# Minibinder mutations against an Erythrobacter Rossmann fold protein

The target is a Rossmann fold domain-containing protein from Erythrobacter sp.

Target sequence: MALAQYQVSELPESPLEASAAFFAEHLDAARSVACGGDLLIILPSAGPDHAEWRQAVARDMARDAAPSRVNVIGAGDQAQKETLIRYLADAKGVTGHYSQTND

Starting binder sequence: NSILEEFDKTDFSEDDLQEIMKEFLEILEENPESGIDAETQAKSLEASGDLKEALKNMVLMLFLNNEEVPKKFLSVIRRVVKRKKQ

The predicted pose of the binder on its target:
């Protein structure tokens, strides 16, 4: 079964502005996709100061979608992004996680 | 051989897998900084249809994001694998 993907191309650089933009511009659309099954949210690469809000998105969306899975990645590298997508498509049980690709 | 390769080779009973799951969920509850909700994780593990595979997937995913929580999960796996080899 294919994993649904919701990709966000750009977000503000600061954590406060990025999270506000995500909730204002993307949350409803992402929740709509999650109604149809498992979801991966793909955000731009970001430093560790974004990790807490991104992990909270993963946790809270997964809580609402259970038993459907919702996970979040921060993806800067296309090859690592594709590897994570393939892994997460088949990763039974994995939900509510945020990870960032390296470089 | 890694411990995850030994995990794959071990024939766990359903009771063994439930014990491993319970201890993994307790670790998540004891390490709230992970940001992973134990109740939500439990629902996903129970719905997976293959608890052994789901537990392995969860450990692999956690290595991507956190050093301390995966070490505790591996300790649980090592203990149960060792007991099954008796």
């Amino acid at each position: 079964m294919a994993l649904a993907q919701y990709q966000v191309s750009e977000l503000p650089e600061s954590p406060l502005e990025a999270s506000a933009a995500f909730f204002a511009e993307h949350l409803d659309a992402a929740r709509s996709v999650a109604c149809g099954g498992d979801l991966l949210i793909i955000l731009p690469s970001a430093g560790p100061d974004h990790a807490e809000w991104r992990q909270a998105v993963a946790r809270d969306m997964a809580r609402d979608a259970a038993p459907s899975r919702v996970n979040v990645i921060g993806a800067g590298d296309q090859a690592q992004k594709e590897t994570l997508i393939r892994y997460l498509a088949d990763a039974k049980g994995v939900t509510g996680h945020y990870s960032q690709t390296n470089d | 051989n890694s411990i995850l390769e030994e995990f794959d080779k071990t024939d766990f009973s359903e009771d063994d897998l439930q014990e491993i799951m319970k201890e993994f969920l307790e670790i998540l509850e004891e390490n709230p900084e992970s940001g992973i909700d134990a109740e939500t994780q439990a629902k996903s593990l129970e719905a997976s249809g293959d608890l052994k595979e789901a537990l392995k997937n969860m450990v692999l995913m956690l290595f991507l994001n956190n050093e301390e929580v995966p070490k505790k999960f591996l300790s649980v796996i090592r203990r149960v694998v060792k007991r099954k080899k008796q």

All structures and binding effects described here are predicted by computation, and none has been measured in the laboratory.

Variant 1. Ser44Asn changes a serine in the binder's third helix that hydrogen bonds to the backbone of target Gly93 and rests against Gly93 and Thr95. Carrying this mutation, the modelled complex appears less stable than the reference (the best design so far, here the starting binder). Asn44 keeps only the Thr95 contact. The bulkier amide probably fits poorly so close to the target loop, and Ser44 stays.

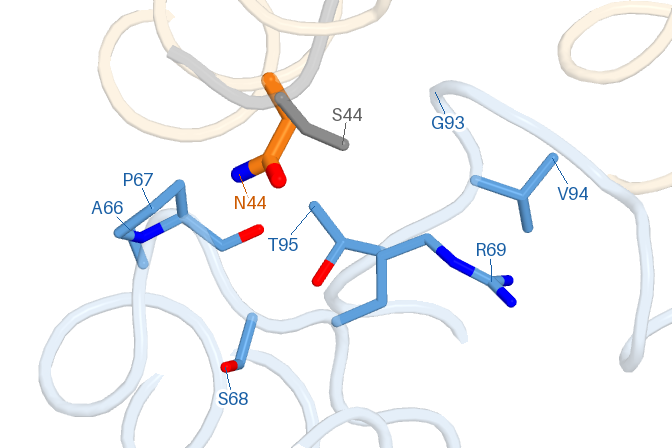
Ser44Asn near target Gly93, Val94 and Thr95, with the old side chain in gray, the new one in orange and target residues in blue. Each close-up shows one of several predicted models, with close polar atoms joined by dashes; the description keeps to bonds found in a majority of the models.

Variant 2. Ile36Val removes one carbon from a binder loop residue that lies against His97, on a target strand. The variant is predicted to bind much like the reference. Val36 still meets His97, so the extra carbon seems dispensable. Binder Ala47 gains a contact with target Pro67, and binder Met61 a backbone hydrogen bond to target Tyr87, without evident benefit. The mutation is not kept.

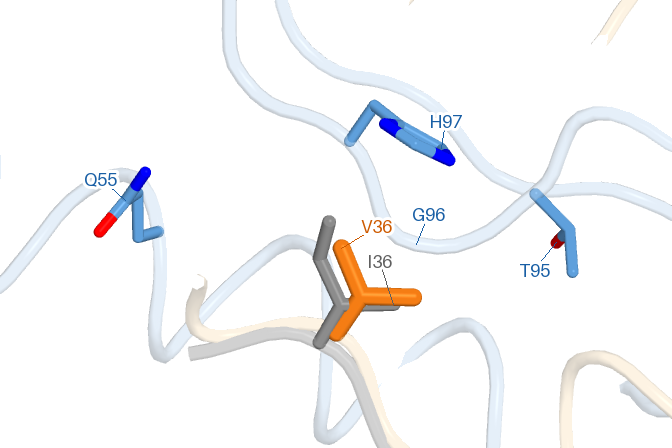
Ile36Val beside target Gln55, Thr95, Gly96 and His97.

Variant 3. Gln41Asn shortens a side chain in the binder's third helix that hydrogen bonds to both His97 and the Gly93 backbone of the target. Were the binder to take on this mutation, the expected result would be a loss of binding. The variant has no reliable docked position, so its contacts cannot be read. The same amide on a shorter arm plausibly fails to reach its partners. Gln41 remains.

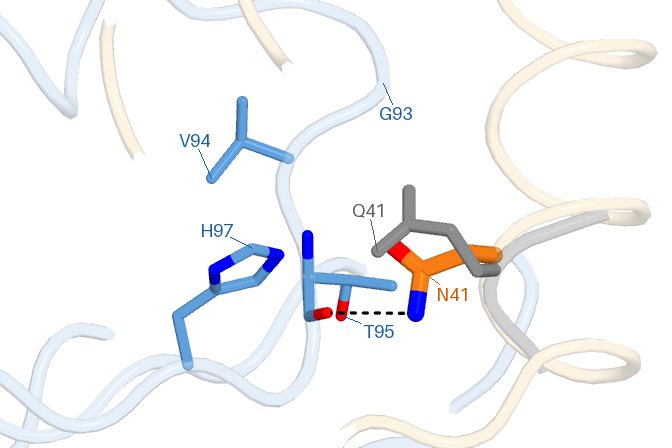
Gln41Asn with target Gly93, Val94, Thr95 and His97.

Variant 4. Ser34Gln lengthens a binder loop residue that only grazes target Gln55. With this mutation, the binder is predicted to bind just as before. Gln34 is equally marginal to the interface, and the longer polar side chain apparently finds no new partner. The reference is unchanged.

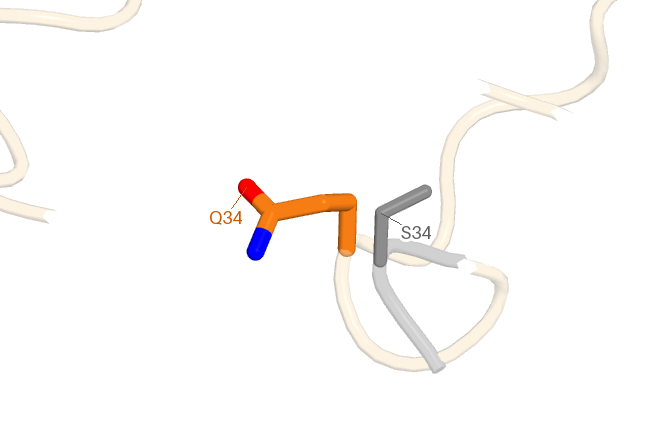
Ser34Gln in the binder, with no target residue near enough to draw.

Variant 5. Gln41Val replaces the binder glutamine that bridges target Gly93 and His97 with a short, branched hydrocarbon. The computed complex appears far less stable than the reference, and again no dependable binding pose emerges. Valine has neither the reach of glutamine nor its hydrogen-bonding groups, and it is less comfortable in a helix. Taken with the asparagine result, this suggests that both length and polarity matter here. Gln41 is retained.

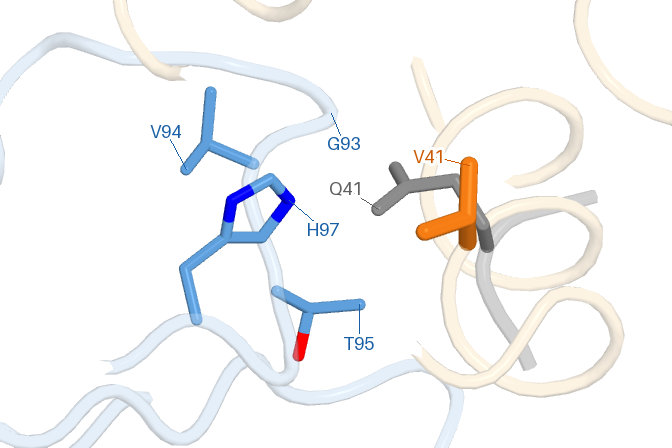
Gln41Val, laid onto the pose of the reference, with target Gly93, Val94, Thr95 and His97.

Variant 6. Leu45Glu puts a negative charge in the binder's third helix, where the leucine just brushes target Gly93. This variant is a weaker predicted binder than the reference. Glu45 has no more contact than leucine does, and binder Gln41 loses its hydrogen bond to target His97. An unpaired charge may disturb the nearby polar contacts, or the leucine may help hold the binder's helices together. Leu45 stays.

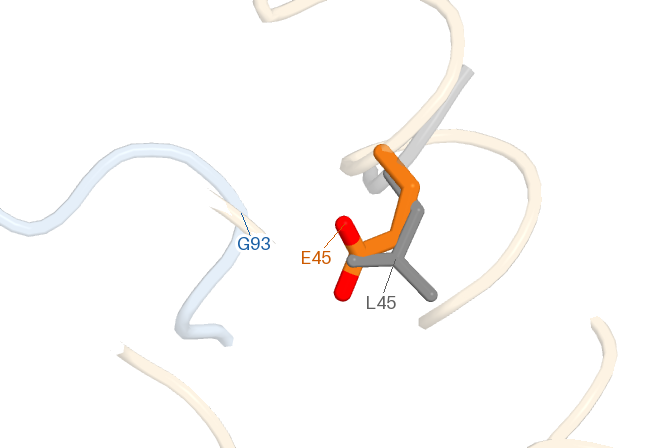
Leu45Glu next to target Gly93.

Variant 7. Asn57Ile alters a residue in the binder's fourth helix that touches target Ala91 and forms hydrogen bonds involving the backbone with target Tyr87 and Lys92. Making this change is predicted to cost binding. Ile57 packs against Tyr87, Ala91 and Val94 but makes neither hydrogen bond. Elsewhere, binder Leu45 and Ala54 gain contact with target Gly93, while binder Lys43 leaves target Ala66 and binder Met61 leaves Tyr87. Added nonpolar packing seems a poor substitute for an amide that can pair with the loop's backbone, and Asn57 is kept.

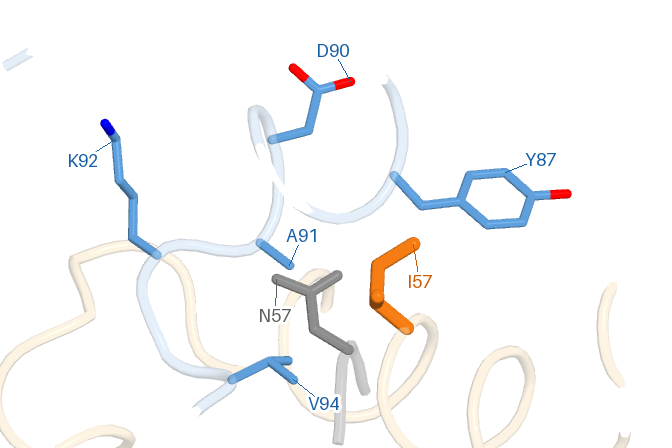
Asn57Ile among target Tyr87, Asp90, Ala91, Lys92 and Val94.

Variant 8. Pro70Gly exchanges a rigid residue for a flexible one in the binder's fifth helix, at a position with no consistent target contact. With this mutation, the predictions suggest, the binder may well bind more avidly. Gly70 also stays clear of the target, but binder Asn65 gains a hydrogen bond to target Ser99. The effect is presumably indirect, perhaps because a freer backbone lets the preceding helix settle against the target strand. This variant becomes the reference.

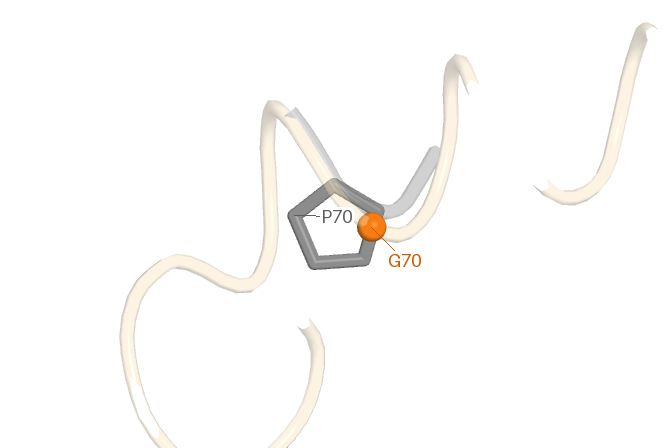
Pro70Gly in the binder, with no target residue within drawing distance.

Variant 9. Ile36Val again trims the binder loop residue that sits on target His97, now alongside Gly70. The modelled complex appears as stable as the reference. Val36 preserves the His97 contact, and binder Gln41 adds a hydrogen bond to the backbone of target Thr95 without shifting the result. Either branched hydrophobic residue seems to serve, and Ile36 remains.

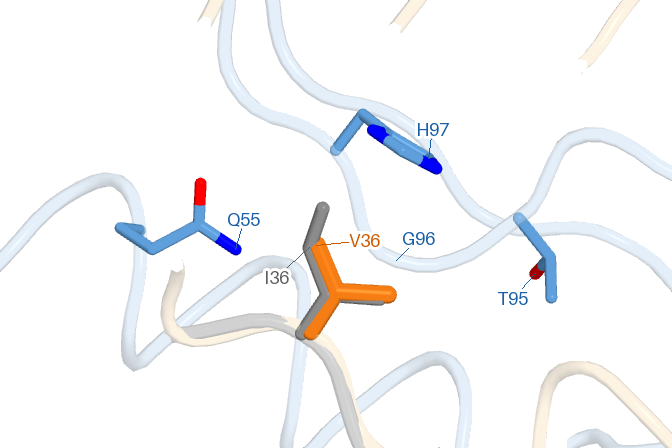
Ile36Val in the Gly70 binder, near target Gln55, Thr95, Gly96 and His97.

Variant 10. Met58Ser places a small polar residue in the binder's fourth helix, where the long methionine makes only glancing contact with target Val94. The variant is computed to be a stronger binder than the reference. Ser58 hydrogen bonds to the backbone of target Gly93, while binder Ser44 gives up its own bond and packing there. Target His97 likewise changes its hydrogen-bond partner from binder Gln41 to binder Asn65. A compact hydroxyl probably suits this close approach to exposed backbone better than a long nonpolar chain. Ser58 is carried forward with Gly70.

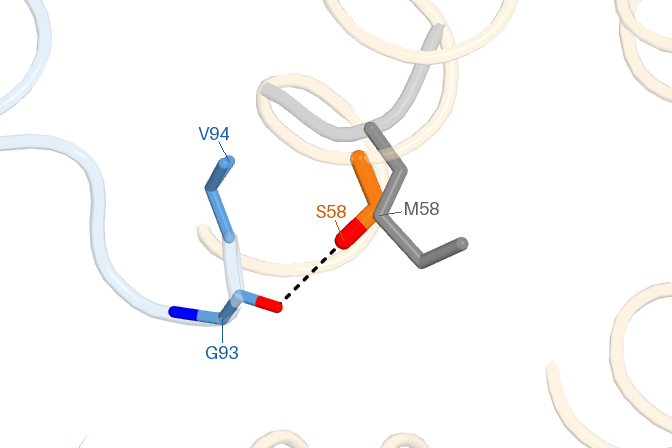
Met58Ser beside target Gly93 and Val94.

Variant 11. Leu60Phe introduces an aromatic ring in the binder's fourth helix, where leucine leans on Tyr87 of a target helix. Were the binder to adopt it, the predicted result would be an improvement in binding. Phe60 also packs against Tyr87, and binder Asn57 gains a hydrogen bond to that tyrosine. The ring may seat this edge of the interface better in this design, though the contacts do not show that aromaticity itself is needed. Phe60 joins the reference.

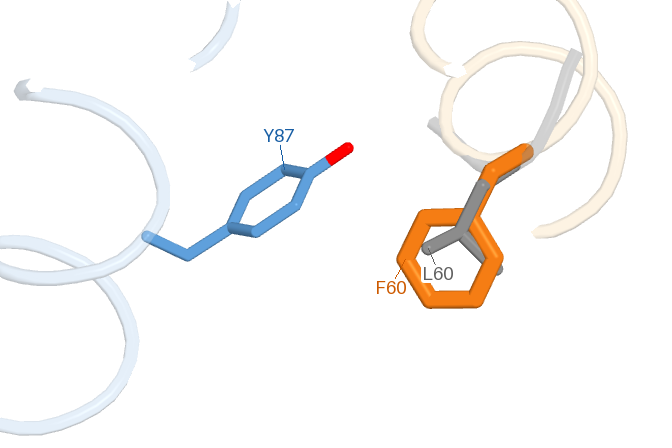
Leu60Phe with target Tyr87.

Variant 12. Ser58Ile swaps the binder hydroxyl that bonds to the target's Gly93 backbone for a branched nonpolar group. With this mutation, the binder is expected to bind less avidly. Ile58 merely packs against Gly93. Binder Ser44 recovers its bond and packing there, and binder Asn65 switches from target His97 to the backbone of target Tyr98. These contacts resemble those seen with methionine, supporting the inference that position 58 favors a small polar side chain. Ser58 stays.

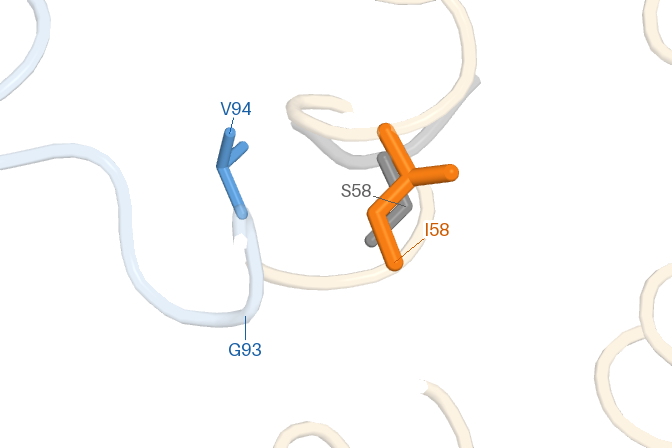
Ser58Ile beside target Gly93 and Val94.

Variant 13. Phe73Ala removes a large ring from the binder's fifth helix, where it has no lasting contact with the target. Carrying this mutation, the predicted complex appears more stable than the reference. Ala73 makes no steady contact either. Binder Asn57 and Phe60 lose their hydrogen bond and packing, respectively, with target Tyr87, and binder Ser44 loses its packing on target Thr95. The contacts do not explain the gain, which may arise within the binder's own fold. Ala73 is carried forward.

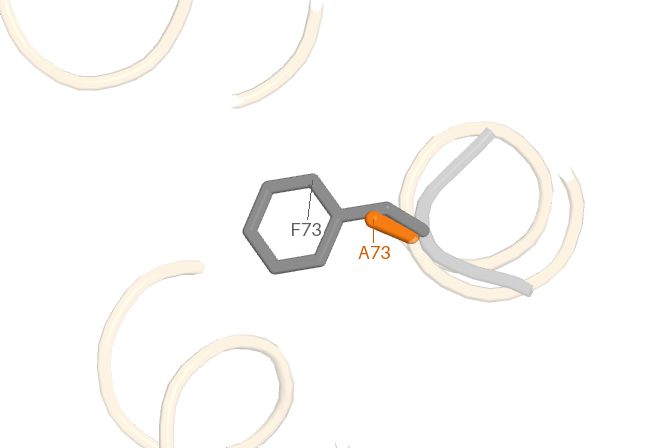
Phe73Ala in the binder, with no target residue close enough to show.

Variant 14. Asp37Glu lengthens the acidic binder loop residue that forms a salt bridge with Arg63, on a target helix. In predicted binding, the variant is no different from the reference. Glu37 keeps the salt bridge and reaches target Arg59, but also approaches the negative charge of target Asp60. The added contact and the repulsion may cancel. Asp37 is retained.

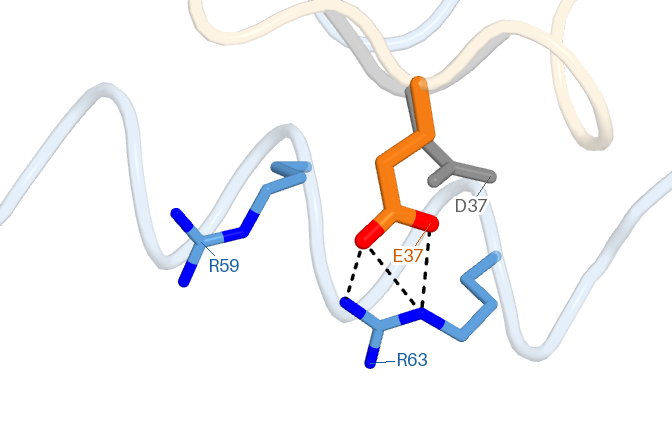
Asp37Glu facing target Arg59 and Arg63.

Variant 15. Met61Ala cuts back a side chain in the binder's fourth helix that covers target Val94 and His97. The computed result is essentially no change in binding. Ala61 still touches both residues, although binder Asn65 loses its hydrogen bond to target Ser99. The useful packing probably comes from the part of the residue nearest the helix, with little owed to methionine's tip. Met61 remains.

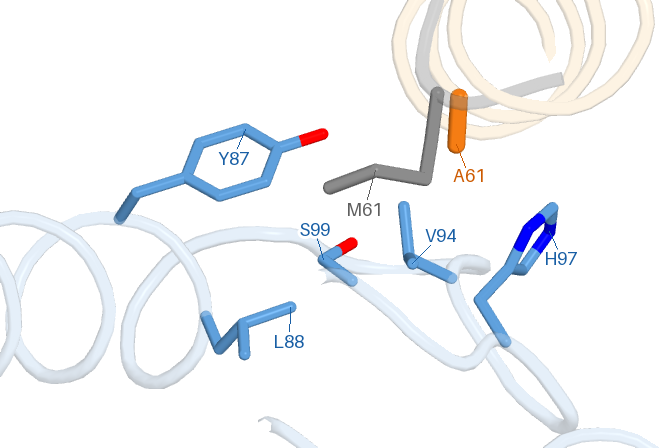
Met61Ala among target Tyr87, Leu88, Val94, His97 and Ser99.

Variant 16. Ser44Ala removes the hydroxyl from a binder residue that, in the current reference, only skims target Pro67, Arg69, Gly93 and Thr95. With this mutation, the binder is expected to bind much as before. Ala44 packs against Gly93 and Thr95, and the hydrogen bond from binder Ser58 to the Gly93 backbone, which comes and goes between models, is present. Compared with the asparagine result in the starting binder, this suggests that small size matters more here than a hydroxyl. Ser44 stays.

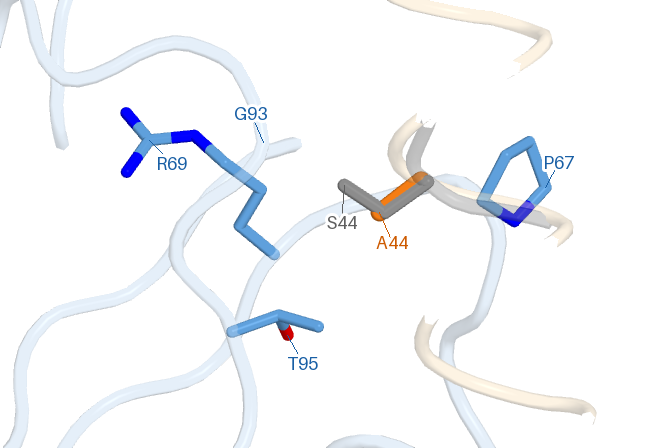
Ser44Ala near target Pro67, Arg69, Gly93 and Thr95.

Variant 17. Phe60Val shrinks a binder residue that has had only faint contact with target Tyr87 since Ala73 entered. The modelled complex appears about as stable as the reference. Val60 is similarly remote from Tyr87, and the bond between binder Ser58 and target Gly93 appears again. The earlier benefit of phenylalanine therefore seems to depend on the rest of the binder. The reference keeps Phe60.

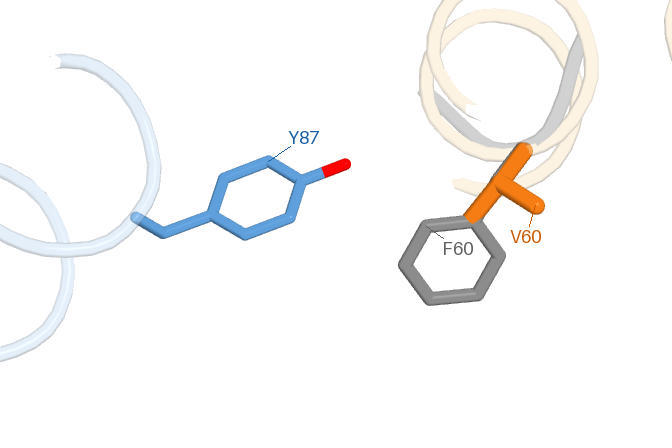
Phe60Val with target Tyr87.

The best design overall is that of variant 13, which combines Met58Ser, Leu60Phe, Pro70Gly and Phe73Ala. It is predicted to bind far better than the starting binder, and its interface is modelled with confidence.

Final binder sequence: NSILEEFDKTDFSEDDLQEIMKEFLEILEENPESGIDAETQAKSLEASGDLKEALKNSVFMLFLNNEEVGKKALSVIRRVVKRKKQ

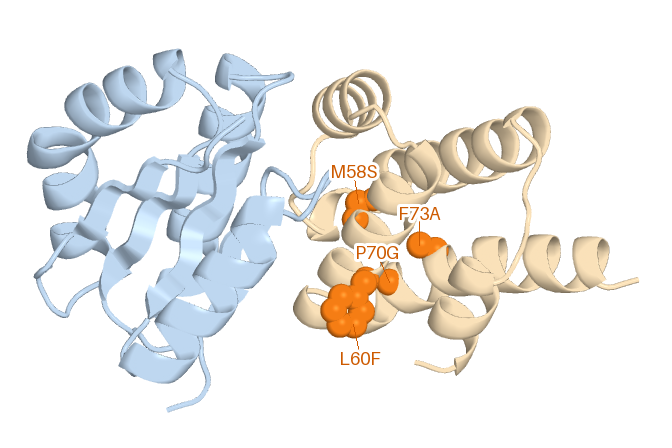
The final complex, with the target in pale blue, the binder in pale orange and the side chains that differ from the start as orange spheres.

The predictions favor a binder that meets the target's Ala91 to Gly96 loop with well-sized polar side chains. Binder Gln41 bonds to the Gly93 backbone and binder Asn57 to the Lys92 backbone, and every replacement tried at these positions lowers predicted binding. Serine is preferred over methionine or isoleucine at binder position 58, while position 44 accepts serine or alanine. Binder Ser48, Asp50 and Ala54 also pack around target Lys92.

On the adjoining target strand, His97 is covered by binder Ile36, Met61 and Leu62, and binder Asn65 hydrogen bonds to His97 and Ser99. Modest nonpolar side chains appear sufficient at positions 36 and 61. At target Arg63, either aspartate or glutamate at binder position 37 supplies the salt bridge. Binder Gly35 bonds through its backbone to target Gln55, and binder Thr40, Lys43 and Ala47 rest along the target from Ala62 to Pro67, though these four positions are untested.

Away from the interface, the predictions favor glycine at binder position 70 and alanine at 73, probably for indirect reasons, and with those in place either phenylalanine or valine serves at 60. They argue against shortening Gln41, making positions 41, 57 or 58 hydrophobic, enlarging position 44 to asparagine, or putting a negative charge at 45.